Q: The target is UPF0102 protein NIES2104_25560, from Cyanophyceae.

Target sequence: MDLPNSTSDLGTLGETFVAEWLQSQGAIVLAHQWNCRSGELDLVVKTADEIIAFVEVKTRSRGNWDSDGALSITLTKQRKILTAAQLFLLKHPEFENLPCRFDVALVRYTKKRGNPPTPATSPHLTKNQFSLQDYICNAFD

Starting nanobody: QVQLQESGGGLVQAGGSLRLSCAASGSISSKYIMTWYRQAPGKQREWVATMPLLGSPYYASSVEGRFTLSRDNAKNTVYLQMNSLKPEDTAVYYCNLDDRRGDYWGQGTQVTVSS

Co-folded model of the target and the binder:
Amino acid sequence: MDLPNSTSDLGTLGETFVAEWLQSQGAIVLAHQWNCRSGELDLVVKTADEIIAFVEVKTRSRGNWDSDGALSITLTKQRKILTAAQLFLLKHPEFENLPCRFDVALVRYTKKRGNPPTPATSPHLTKNQFSLQDYICNAFD
Amino acid sequence: QVQLQESGGGLVQAGGSLRLSCAASGSISSKYIMTWYRQAPGKQREWVATMPLLGSPYYASSVEGRFTLSRDNAKNTVYLQMNSLKPEDTAVYYCNLDDRRGDYWGQGTQVTVSS
């Protein structure tokens, strides 16, 4: 997948990393950064088990995840994700009879050792610097 | 094609109420998402409230408890009841309809809340 060079940020690269991991698990990526006026879906996949998963991806370069797991997604954000998913399914009737769920992927990005940050000259991030910290199925409904 | 017309705006004193209407005409689906936005002069457009396909309407924190969405399916109209209005609610209010075929916008209606 070719990422836009001017808009490649840590979040987008984390989403790409999760998409590749899900594909390695047998999923088919149906959409990435799917937008509507009522919200945005980070990833939409069809799993090997024929489930439509709407995956919210959270990428951190440092810090502790609290003991309750992933970053809390506010109730409003959850409702926006649910509304966007309803619209996605409305626009894709081929999936309307498949079960769906809402997942959260937690991704860590680790900066290269020994190199000072060079914000203007080194925009590329390698996939070896990303790791999946947790993947939470059915994180909300 | 779907056309949207907002109405019900106007001038009101703080603490007052207005009811905005978003009337849809044309080839209207029975399944759509309706969202209200507002834009004050010199500011970015701001989400206000959403009527989803399934589940309850929901609201921005700045209006929750004061604004209520409802739908009249016979008239293909969604209403935004605005109570306890504040000067900060002054804006042009826009409705957006999103369905299987596309995304449609109204022209907007001005709401002015005097202090």

A: All structures and binding outcomes here come from computed models of the complex, not from measurements.

Q: Numbering sequentially along each chain, what do the nanobody substitutions P52→N and L53→F do?

A: They are predicted to diminish binding sharply. In the parent's CDR2 loop, P52 grazes target T83 and Q86, while L53 rests against target Q86 and L90 and hydrogen-bonds to Q86 through its backbone. The variant cannot be placed reliably, so its contacts are unknown.

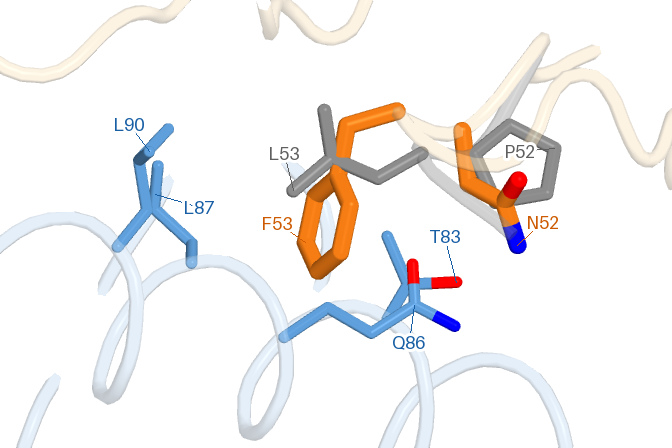
P52→N and L53→F are overlaid on the parent's pose near target T83, Q86, L87 and L90, with old side chains gray, new ones orange and target residues blue. Dashes in these pictures mark polar contacts in a single prediction; some don't hold up in repeat predictions, and the text doesn't count them.

Q: What about I33→W with Y58→Q?

A: Predicted binding is much weaker, and the pose is uncertain. The parent's I33, in CDR1, lies against target T83 and L87. Its Y58, in CDR2, contacts target R79 and K80 and hydrogen-bonds to T83 and the R79 backbone. Tryptophan may crowd the helix, and glutamine lacks tyrosine's broad ring, but their effects cannot be separated.

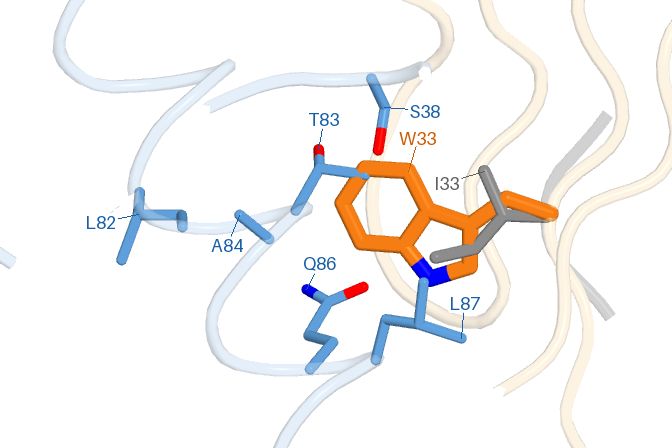
I33→W is overlaid on the parent's pose near target S38, T83, Q86 and L87.

Q: And P52→S with S56→T?

A: This is a large predicted loss. Binder P52 meets the target only lightly and S56 has no consistent contact, so direct contacts do not explain it. The variant has no dependable pose.

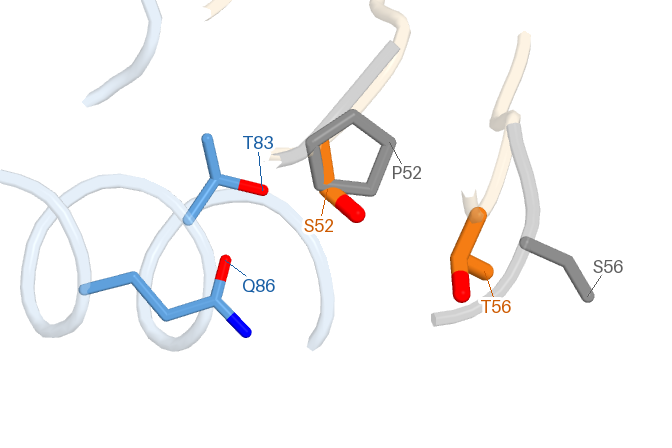
P52→S and S56→T are shown with target T83 and Q86.

Q: How does D98→E, in CDR3, fare?

A: It is predicted to boost binding greatly, and this design becomes the parent sequence. D98 touches target L87 and forms a salt bridge with target K91. E98 keeps the L87 contact but trades the bridge for contacts with target C36 and R37, hydrogen-bonding to the R37 and S38 backbones and the S38 side chain. Its extra methylene probably lets the carboxylate reach this loop. The gain comes despite binder N96 leaving target R37 and binder D99 losing its backbone bond to target K91.

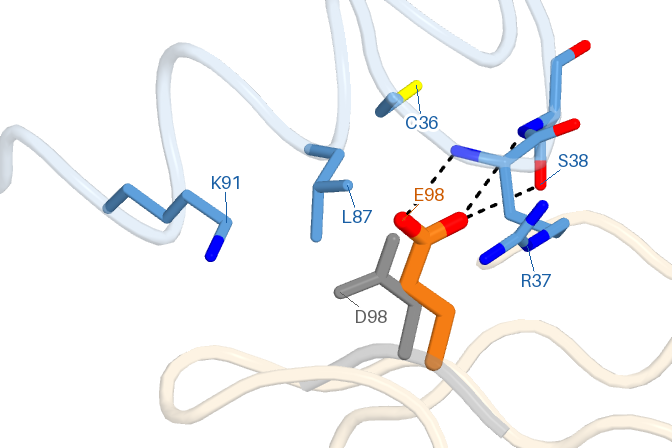
D98→E is shown with target C36, R37, S38, L87 and K91.

Q: With E98 in place, what does P52→S do alone?

A: The modelled interaction gets much weaker. Serine still brushes target T83 and Q86, but binder L53 and L54 lose their backbone hydrogen bonds to Q86, and binder Y58 loses its bond to target R79. Binder N96 does regain target R37. Proline's rigid ring may hold CDR2 in the shape those bonds need.

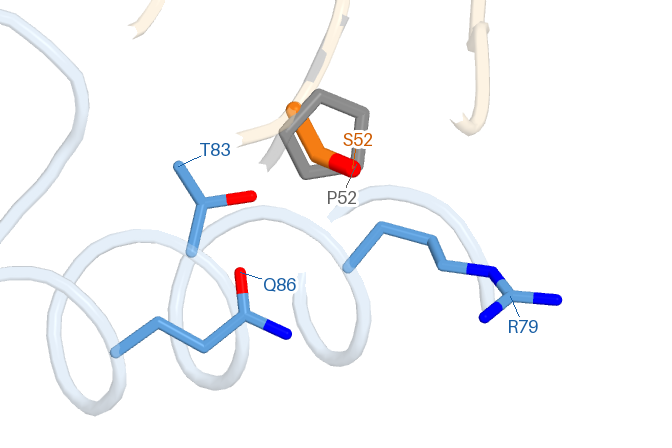
P52→S is shown with target R79, T83 and Q86.

Q: What happens with G102→D?

A: It is predicted to be tolerated, with little change, so the parent stays. This CDR3 glycine only skims target K91, and aspartate finds no lasting partner despite that nearby positive charge.

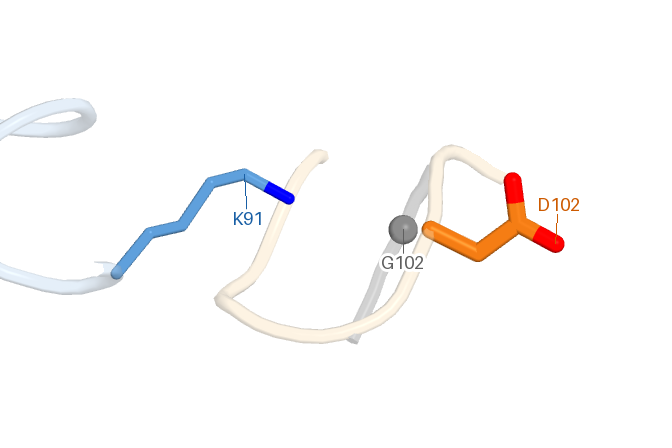
G102→D is shown with target K91.

Q: How about L53→Y with Y58→E?

A: The pair is predicted to be very damaging, leaving no trustworthy pose. Tyrosine may fit poorly where leucine meets target Q86 and L90. Glutamate complements the charge of target R79 and K80 but lacks the ring that lies against them. Either substitution could be responsible.

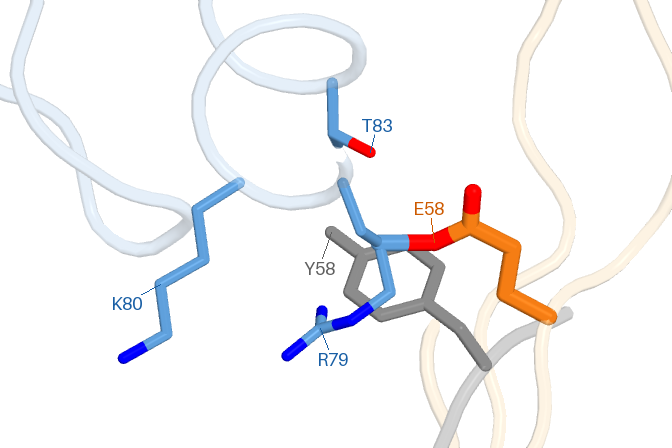
Y58→E is shown with target R79, K80 and T83.

Q: And G102→W?

A: Predicted binding is weaker. Glycine's faint contact with target K91 gives way to no stable contact, which explains little. The bulky ring might disturb CDR3 in a way aspartate does not.

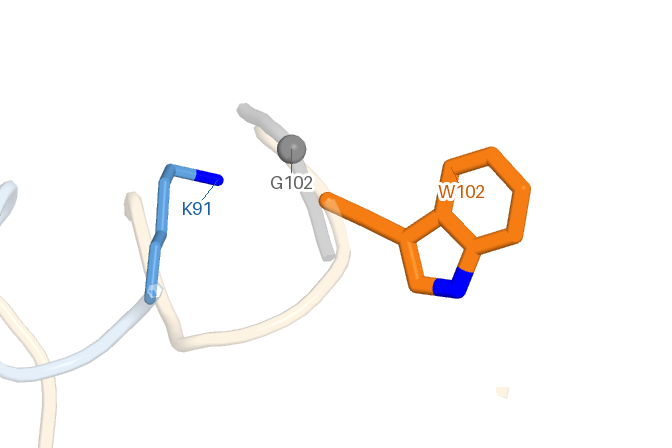
G102→W is shown with target K91.

Q: What does P52→G do?

A: It brings a large predicted loss. Glycine gives up proline's light contact with target T83 and Q86 and, as with serine, the bonds from binder L53 and L54 to target Q86 and from binder Y58 to target R79 disappear. This again suggests that proline braces the loop.

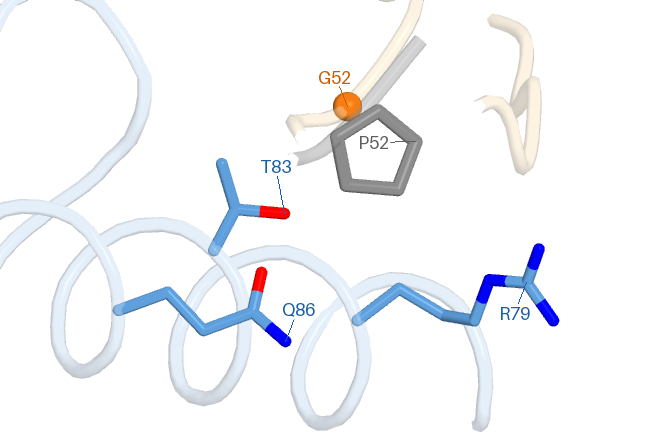
P52→G is shown with target R79, T83 and Q86.

Q: What about E98→L?

A: The modelled interaction gets weaker. Leucine still touches target R37 and L87, but loses C36 and the hydrogen bonds to R37 and S38. Glutamate's polar tip therefore seems to matter alongside its length.

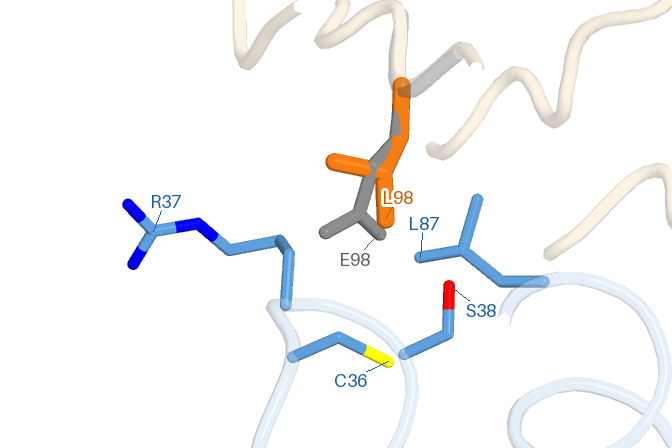
E98→L is shown with target C36, R37, S38 and L87.

Q: How do L53→I and R100→K fare together?

A: Predicted binding is stronger, and both enter the parent sequence. I53 keeps its contact and backbone bond with target Q86 but loses target L90. In CDR3, K100 still meets L90 but drops arginine's contact and backbone bond with target K91. These losses do not explain the gain, and neither substitution can be credited alone.

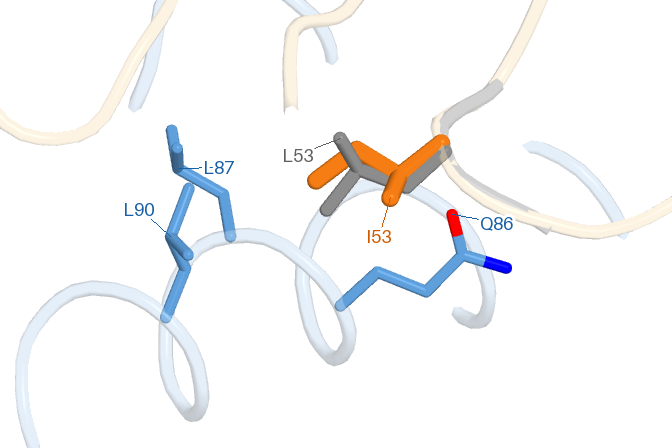
L53→I is shown with target Q86, L87 and L90.

Q: What follows from P52→W with I53→L?

A: They are predicted to diminish binding greatly, and the variant's placement is unclear. Leucine at 53 contacts target Q86 in earlier parents, much as isoleucine does. Replacing proline beside target T83 and Q86 is thus the likelier cause, though this design does not isolate it.

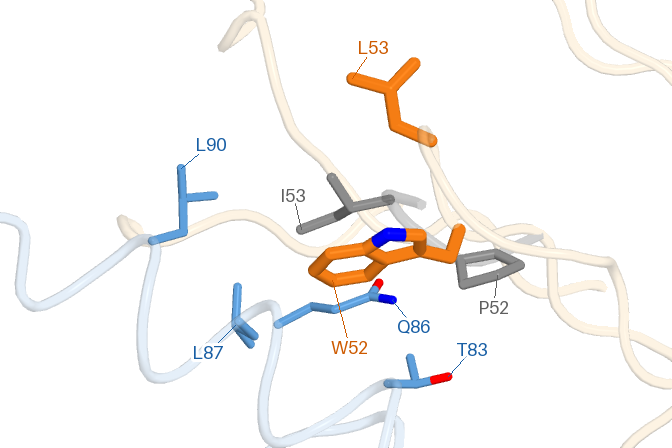
P52→W and I53→L are overlaid on the parent's pose near target T83, Q86, L87 and L90.

Q: And T50→K with E98→G?

A: Predicted binding is far weaker, with no reliable pose to inspect. Glycine cannot supply E98's side-chain bonds to target R37 and S38. In CDR2, T50 just reaches target T83, where a long, charged lysine may fit badly. Both could contribute.

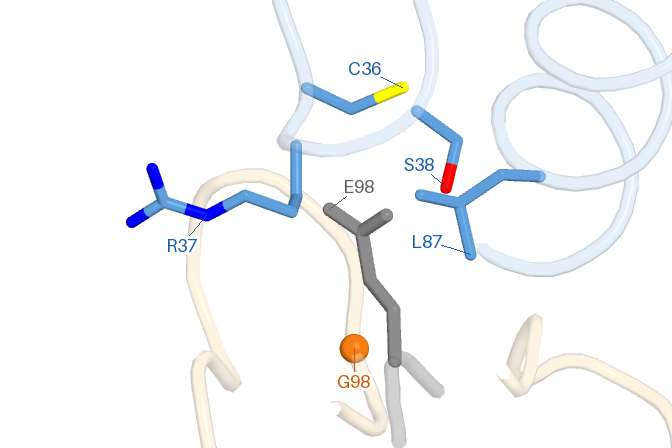
E98→G is overlaid on the parent's pose near target C36, R37, S38 and L87.

Q: What about I53→V with Y58→G?

A: This design is predicted to be highly damaging to binding. Valine preserves isoleucine's contacts with target Q86. G58, however, loses target K80 and the T83 hydrogen bond, and scarcely reaches R79. Binder W47 also leaves target T76 and K80, and binder I33 leaves target S38, although binder Y37 gains a bond to the target R37 backbone. That pattern suggests the missing ring matters more, without proving it.

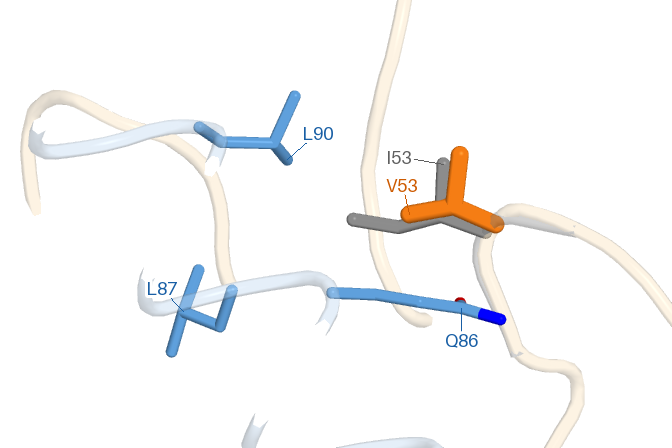
I53→V is shown with target Q86, L87 and L90.

Q: What does K100→Y do?

A: The modelled interaction is essentially unchanged, and the parent keeps K100. Both side chains lean on target L90, suggesting that either lysine's hydrocarbon stem or a ring can cover it.

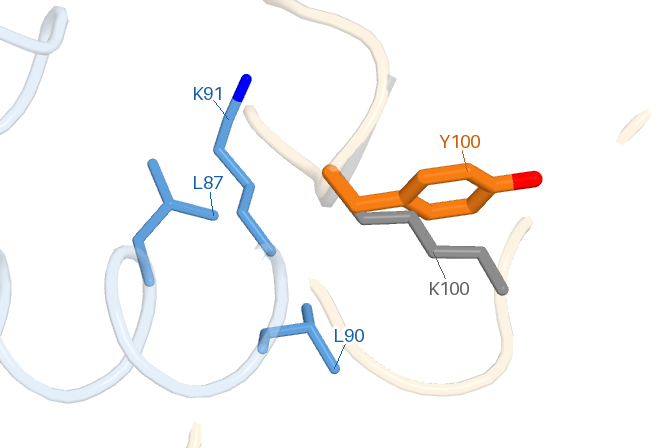
K100→Y is shown with target L87, L90 and K91.

Q: Which design is best overall?

A: The one carrying L53→I, D98→E and R100→K. Its interface is confidently modelled, and its predicted binding is much stronger than the starting nanobody's.

Its sequence: QVQLQESGGGLVQAGGSLRLSCAASGSISSKYIMTWYRQAPGKQREWVATMPILGSPYYASSVEGRFTLSRDNAKNTVYLQMNSLKPEDTAVYYCNLEDKRGDYWGQGTQVTVSS

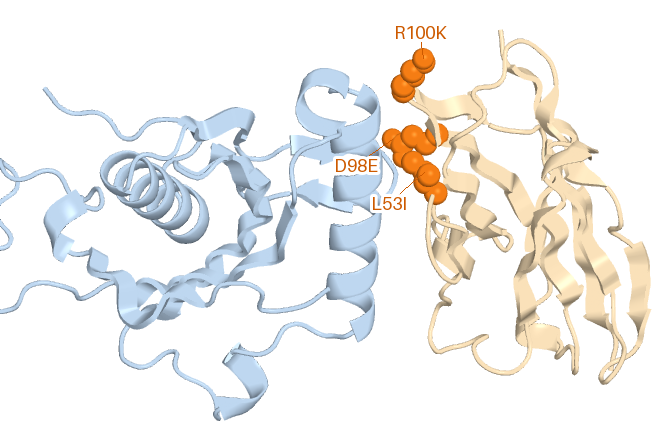
The whole complex shows the target in pale blue and the binder in pale orange, with side chains that differ from the start as orange spheres.

Q: What does this target want from a binder?

A: The predictions favor gripping both the target's C36–S38 segment and its helical face from T76 to K91. Glutamate at binder position 98 spans the two, apparently through its reach and hydrogen bonding. Along the helix, they favor binder P52, probably to position the backbones of 53 and 54 at target Q86, an aliphatic residue at 53, and tyrosine's ring and hydroxyl at 58. Binder K31, I33 and W47 add helix contacts, while D103 forms a salt bridge with target R37 and W105 lies against it.

Binder position 100 accepts lysine or tyrosine, and 102 accepts glycine or aspartate. The predictions disfavor replacing P52, leucine at 98 and tryptophan at 102. They also discourage removing Y58 or enlarging I33 or T50, though that evidence comes only from paired substitutions.